Mutating a minibinder against an archaeal HIT family protein

The target was an archaeal protein of the histidine triad (HIT) family, possibly a single domain of it.

Target sequence: MGEPTIFEQIAAGDIPARIVYETDTVLAFLDANPLAPGHTLVVPKEAHERLRDLPDDVATDLWAAVDELTPRVEDAVDADALTVGVNDGEAAGQEVPHVHVHLVPRFDGDGGGPIHAVAGSRPDLSDEELDDIEERIET

The binder was a helical miniprotein of 68 residues.

Starting sequence: SEEAERMRKHLRMALGDAGLSPEQAVQYIFQMFPPDHEFGRLARRLKAEGKSADEIIQALRELARANQ

Here is the predicted structure of the unmutated complex.
Amino acid sequence: MGEPTIFEQIAAGDIPARIVYETDTVLAFLDANPLAPGHTLVVPKEAHERLRDLPDDVATDLWAAVDELTPRVEDAVDADALTVGVNDGEAAGQEVPHVHVHLVPRFDGDGGGPIHAVAGSRPDLSDEELDDIEERIET
Amino acid sequence: SEEAERMRKHLRMALGDAGLSPEQAVQYIFQMFPPDHEFGRLARRLKAEGKSADEIIQALRELARANQ
């Protein structure tokens, strides 16, 4: 019932984008303000705000598209590596309420940091806290 | 410059040409303008202050007029 997201409008052809991959369920296009040459967004065509909201078949299609696209993007711009990531939730910096996977080409000497630098500080967790967390995730 | 022309085109899309609702226009701005660009910075600040999409878009229109 809600109005379409901007990514749904791109998928419908109502907003122009440089599309590099398209199936019935998935679309990929170049980021309009790329962090690196070849910076690509991979999205389900139907809006789901969070990864946990994806139907199983859509999630399967999304990650299959990522798997196919990573070597294509890397090769297309002669990247040395890729950073693949999702800002899943407002606290992680999600600004459009529609799942989108970033494929960010990386180059030797580009000055960028690794994924483990995204959080502000590391927790000091006891063995007991780790055991509790492990048990809660397993359920 | 090419960047300036591209950004003016994005503003026209967000603020009128594509027929976007205020909420859609804010999403478009977030996608097309990074946080270090004056339009991206303003939109994000106002969103964090709890402004409505209508208020954000109005402020962006005022900034666009001031830049002309």

The site on the target combined the hydrophobic residues I6, F7, I10 and I15, a loop carrying A32 and N33, and another carrying E95, V96 and P97. Target E3 and E90 added further negative charge. The starting binder met this surface mainly through helix 2, with help from the adjoining loops and from R44 in helix 3.

The structures and binding effects described here, however plausible, were computed and not measured. Each mutant was made from the best design so far, called the reference, and compared with it.

With Q to M at position 31, the binder's predicted hold on the target tightened. In helix 2, the glutamine had rested against target F7. Methionine reached target I6 and I10 as well, and its backbone formed a hydrogen bond to target N33. A flexible, nonpolar side chain probably suited this hydrophobic cluster better than an amide, which is costly to remove from water. The mutant became the reference.

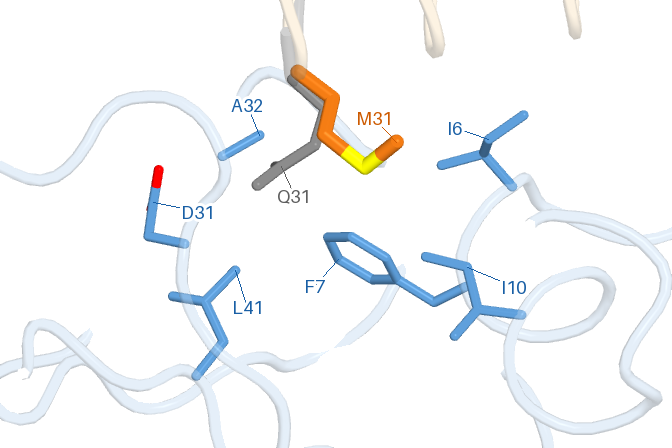
Q to M at position 31 near target I6, F7 and I10, with the old side chain gray, the new one orange and target residues blue. In every panel, a dashed line is a polar contact in that particular model; the text follows the consensus of the predictions, so the two can differ.

The mutant with R to G at position 44 had greatly diminished predicted binding. The arginine had lain against target E95 and formed a salt bridge with it, whereas the mutant could not be placed reliably on the target. Glycine has no side chain to supply either contact, and its flexibility may also have weakened helix 3.

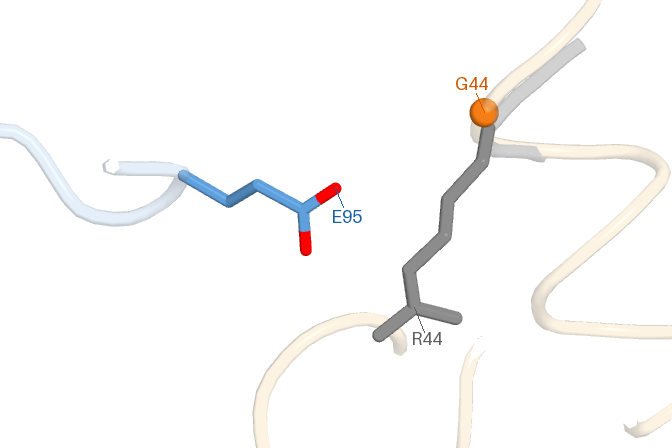
R to G at position 44, with target E95.

Changing R to A at position 44 appeared to impair modelled binding severely, again leaving no trustworthy arrangement of the complex. Alanine favors helices, so this result suggested that the lost interaction with target E95 mattered, beyond any effect of glycine on the backbone.

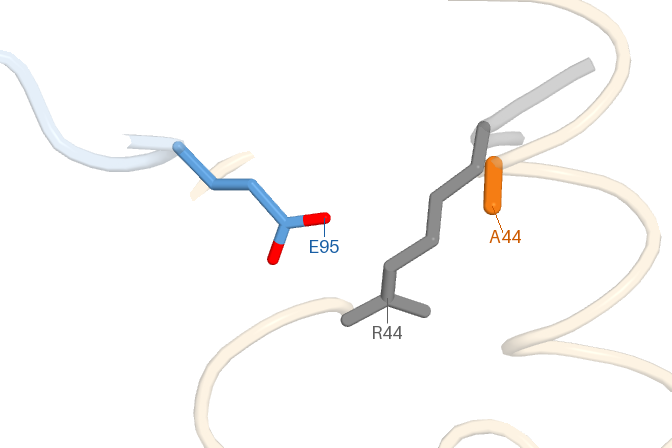
R to A at position 44, with target E95.

For the mutant with H to R at position 10, predicted affinity rose relative to the reference. The histidine, in helix 1, had made no lasting contact with the target. Arginine formed hydrogen bonds to the backbone of target A32 and to target N33. Its length and hydrogen-bond donors probably let it engage a loop that histidine could not reach. This mutation was carried forward alongside binder M31.

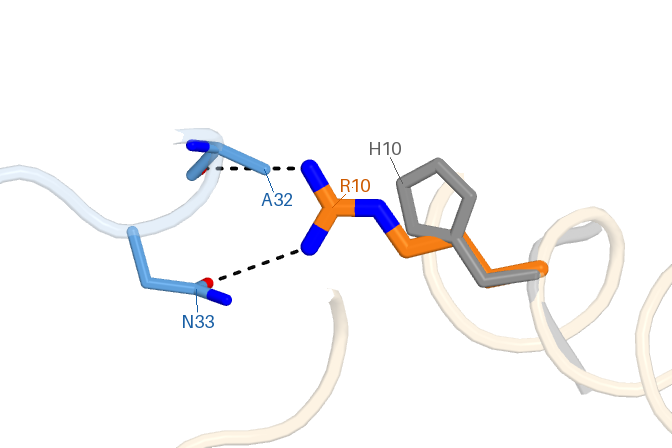
H to R at position 10, with target A32 and N33.

The mutation R to Q at position 44, assessed against the target, gave a large loss in predicted affinity. Glutamine still made a hydrogen bond to target E95, but the salt bridge and close packing were gone. A neutral polar partner seemed insufficient for this carboxylate.

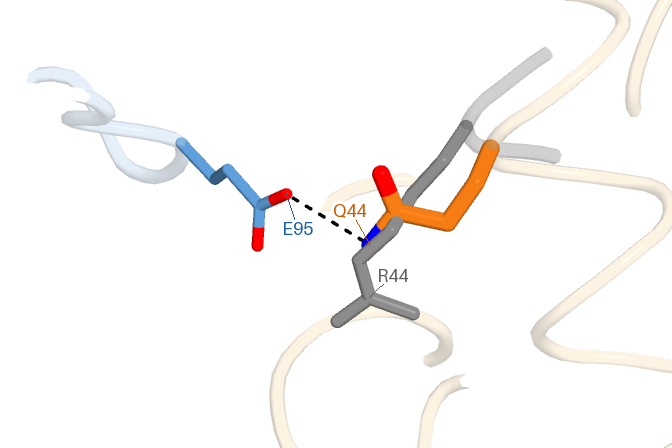
R to Q at position 44, with target E95.

With F to Y at position 30 and R to N at position 44, the binder's computed hold loosened sharply. Both original side chains had leaned on target E95, from helices 2 and 3 respectively, and the double mutant had no dependable binding mode. Given the earlier mutants, removing the arginine could have been enough to explain this, so the effect of the tyrosine remained unknown.

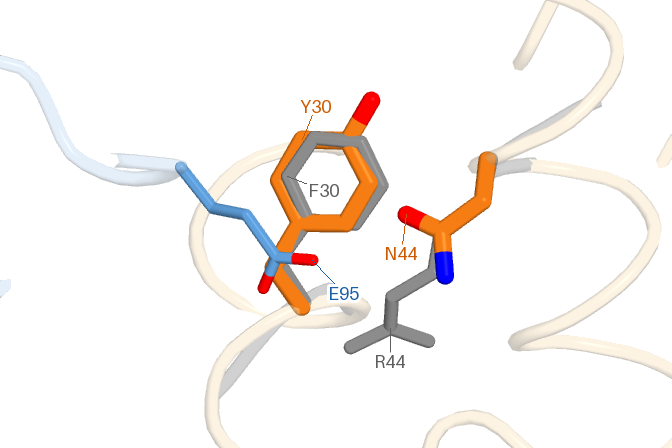
F to Y at position 30 and R to N at position 44, with target E95.

The mutant with R to K at position 44 showed much diminished binding in the prediction. Lysine kept the salt bridge to target E95 but lost the packing against it. Positive charge alone was therefore unlikely to be the whole requirement. Arginine's broad, flat guanidinium group probably provided a fit that lysine's small amino group could not, and the reference kept R44.

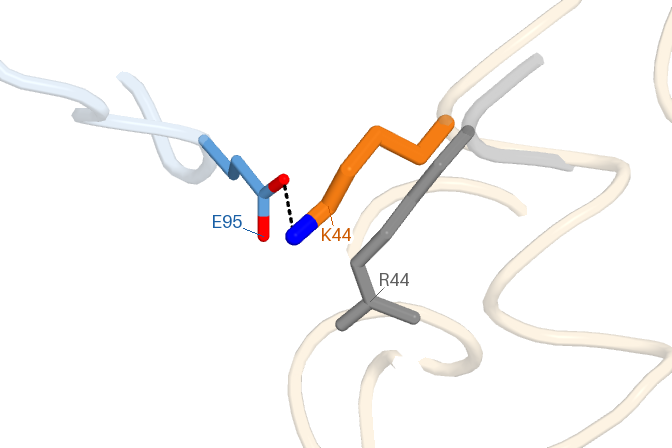
R to K at position 44, with target E95.

Changing L to K at position 20 appeared to impair predicted binding heavily. In the reference, this leucine in the loop before helix 2 sat against target I6, while with lysine the binder's placement became uncertain. A charged group was probably a poor substitute beside that hydrophobic side chain.

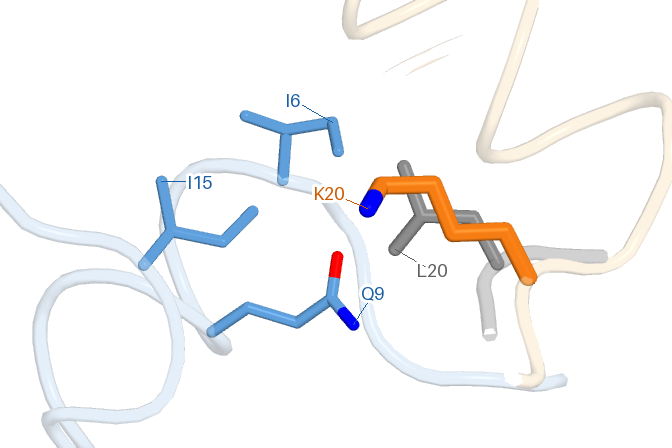
L to K at position 20, with target I6, Q9 and I15.

For the mutant with M to S at position 32, computed affinity stayed about level. Serine gave up the methionine's contact with target A32 but retained the backbone hydrogen bond to target N33. This suggested that a large side chain was dispensable at this position in helix 2, since a main-chain bond can survive a change of residue. The reference was unchanged.

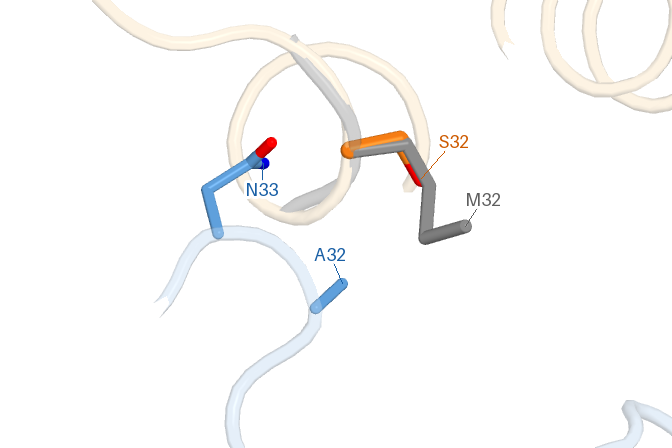
M to S at position 32, with target A32 and N33.

The pair A to K at position 18 and L to V at position 20 brought a large loss in expected affinity. Binder A18 had only grazed target I15, and binder L20 had rested on target I6. Neither replacement in this loop kept a steady contact. Valine may have been too short, or lysine unwelcome near the hydrophobic patch, but the two effects could not be separated.

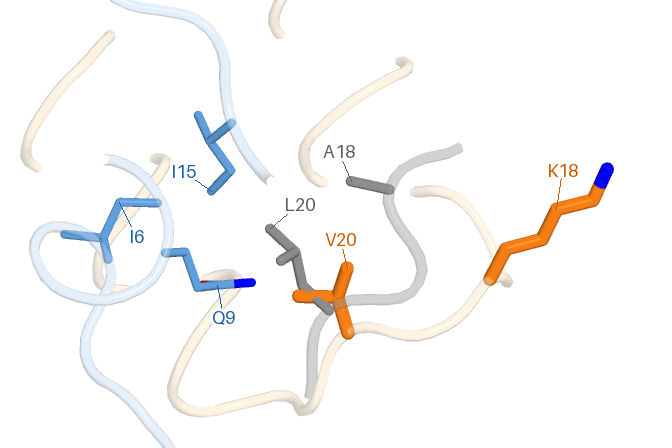
A to K at position 18 and L to V at position 20, with target I6, Q9 and I15.

With F to H at position 33, the predicted hold on the target loosened. Both rings, in the loop after helix 2, made only glancing contact with target N33, so the contacts did not explain the difference.

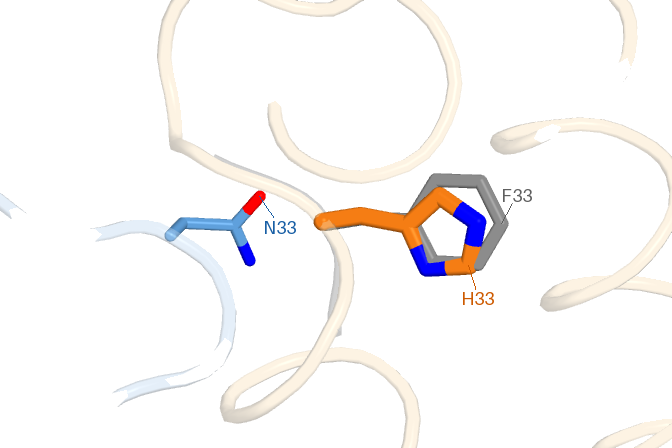
F to H at position 33, with target N33.

The mutant with F to S at position 33 had strongly diminished modelled binding, even though a backbone hydrogen bond to target N33 replaced the faint contact. Taken with the histidine result, this hinted that the large nonpolar ring helped shape the binder's own loop. An added hydrogen bond did not guarantee a better design.

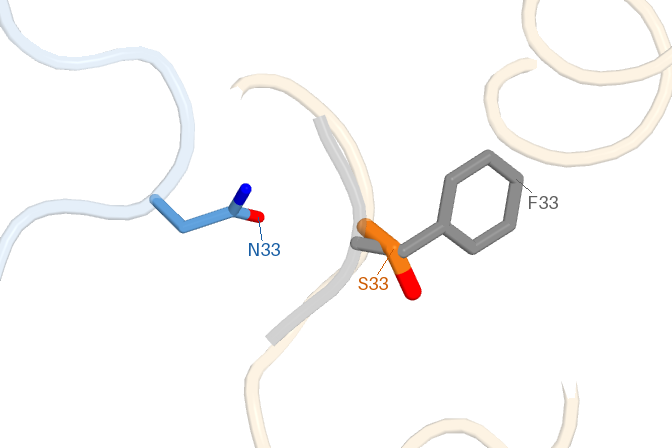
F to S at position 33, with target N33.

Changing M to Q at position 31, which restored the starting residue, appeared to impair predicted binding. Glutamine touched target I6 and F7 and kept the backbone bond to target N33, but it missed target I10. Binder L20 and Y28 also lost their contacts with target I6. Methionine thus seemed both to fill the hydrophobic patch and to help seat its neighbors, and it stayed in the reference.

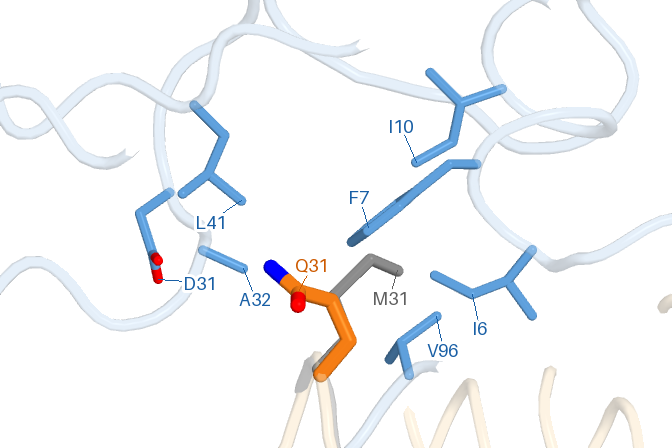
M to Q at position 31, with target I6, F7 and I10.

For the mutant with E to T at position 23 and M to T at position 32, predicted affinity rose. Binder position 23, in helix 2, only brushed target E3 before and after. Binder T32 lost the contact with target A32 and kept the backbone bond to target N33. No new contact accounted for the gain. Removing a negative charge near target E3 may have eased repulsion, but neither mutation was tested alone, and both entered the reference together.

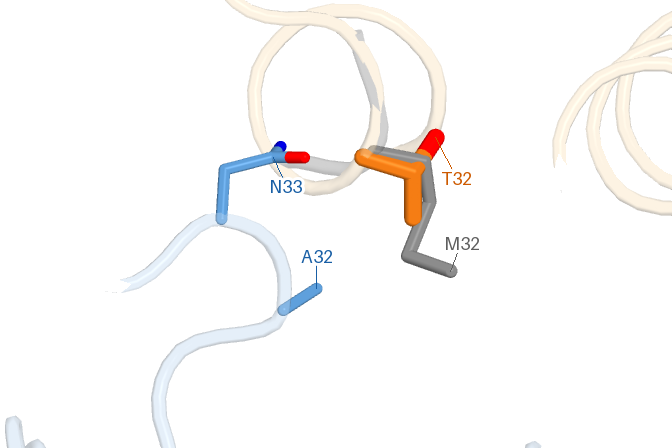
M to T at position 32, with target A32 and N33.

The mutation Q to I at position 27 produced a large loss in computed affinity. From helix 2, the glutamine had nestled among target T5, I6, V96 and P97 while hydrogen bonding to the backbone of target I6. The mutant had no convincing position on the target. Isoleucine's side chain cannot make that bond, and its branched shape may have fitted poorly. Unlike the glutamine at position 31, this one seemed to put its amide to good use.

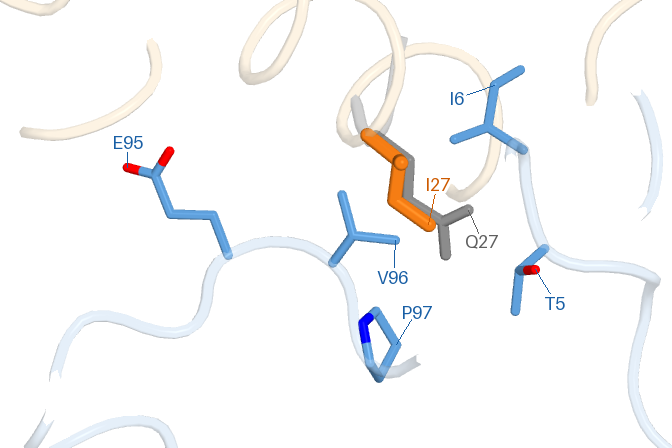
Q to I at position 27, overlaid on the reference pose, with target T5, I6, V96 and P97.

With Y to E at position 28, the binder's expected hold became far looser. The tyrosine, in helix 2, had covered target I6 and I15, and with glutamate no reliable complex emerged. The mutation probably both removed a broad packing surface and set a charge against nonpolar residues.

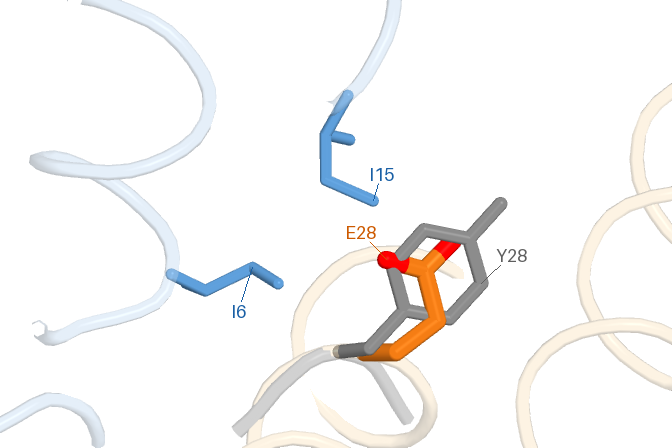
Y to E at position 28, overlaid on the reference pose, with target I6 and I15.

In the mutant with Y to F at position 28, predicted binding was essentially preserved. Phenylalanine lay against target I6 and I15 as tyrosine had, suggesting that the ring did the work and the hydroxyl added little. The reference retained tyrosine.

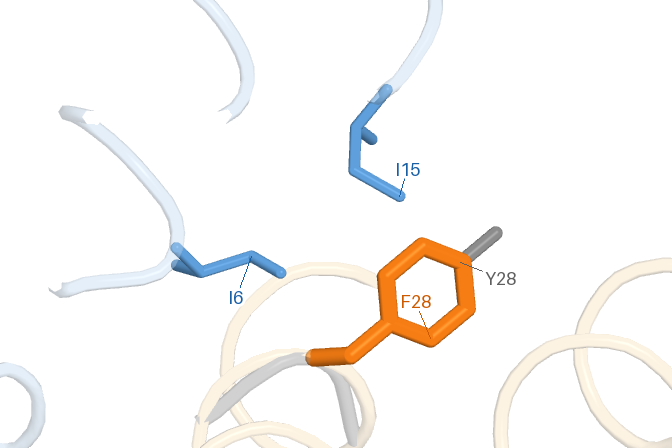
Y to F at position 28, with target I6 and I15.

Changing K to Q at position 47 appeared to have little effect on modelled binding. The salt bridge from helix 3 to target E90 disappeared, as did the contact between binder Q27 and target P97. This ion pair seemed far less important than the one at binder R44, perhaps because charges exposed to water gain little by pairing. The mutation was not carried forward.

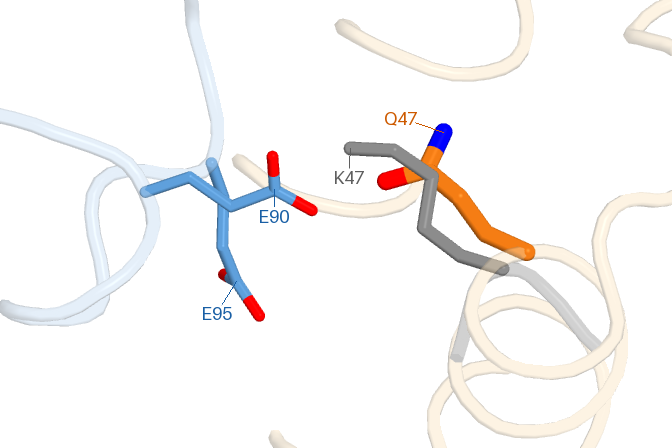
K to Q at position 47, with target E90 and E95.

For the mutant with L to R at position 20, predicted affinity fell steeply. Leucine had contacted target I6, whereas arginine left the binding mode unresolved. As with lysine, a long hydrocarbon stem apparently could not stand in for leucine when it ended in a charge.

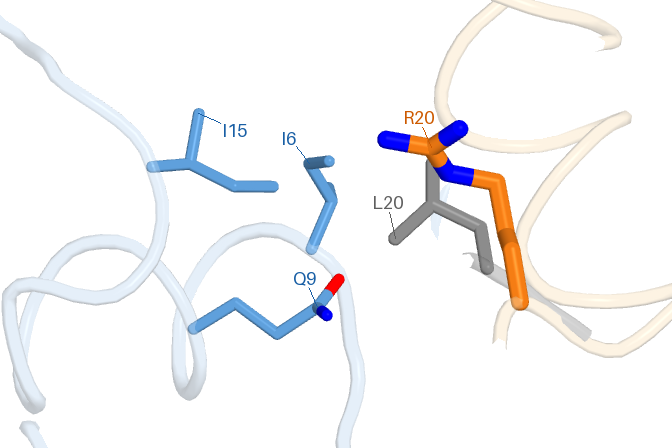
L to R at position 20, with target I6, Q9 and I15.

The best design overall carried H to R at position 10, E to T at position 23, Q to M at position 31 and M to T at position 32. It was predicted to bind far better than the starting design, and its interface was modelled with confidence.

Final sequence: SEEAERMRKRLRMALGDAGLSPTQAVQYIFMTFPPDHEFGRLARRLKAEGKSADEIIQALRELARANQ

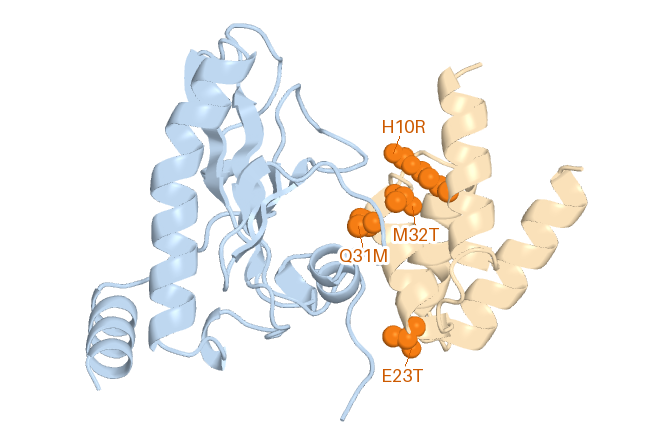
The final complex, with the target pale blue, the binder pale orange and side chains that differ from the start as orange spheres.

The predictions favored a binder that covered the target's I6, F7, I10 and I15 with nonpolar surface: leucine at position 20, tyrosine or phenylalanine at 28, and methionine at 31. Around that patch they favored specific polar contacts, with binder Q27 bonding to the backbone of target I6, binder R10 reaching target A32 and N33, and binder R44 both lying against and pairing with target E95. Phenylalanine was preferred at binder position 33 despite its slight contact. Threonines at binder positions 23 and 32 were favored as a pair, while a large side chain at 32 and a positive charge at 47 seemed optional.

The changes to avoid in the binder, according to the predictions, were a positive charge at position 20, a negative charge at 28, isoleucine in place of the amide at 27, more polar residues at 31 or 33, and every tested replacement for arginine at 44, including lysine.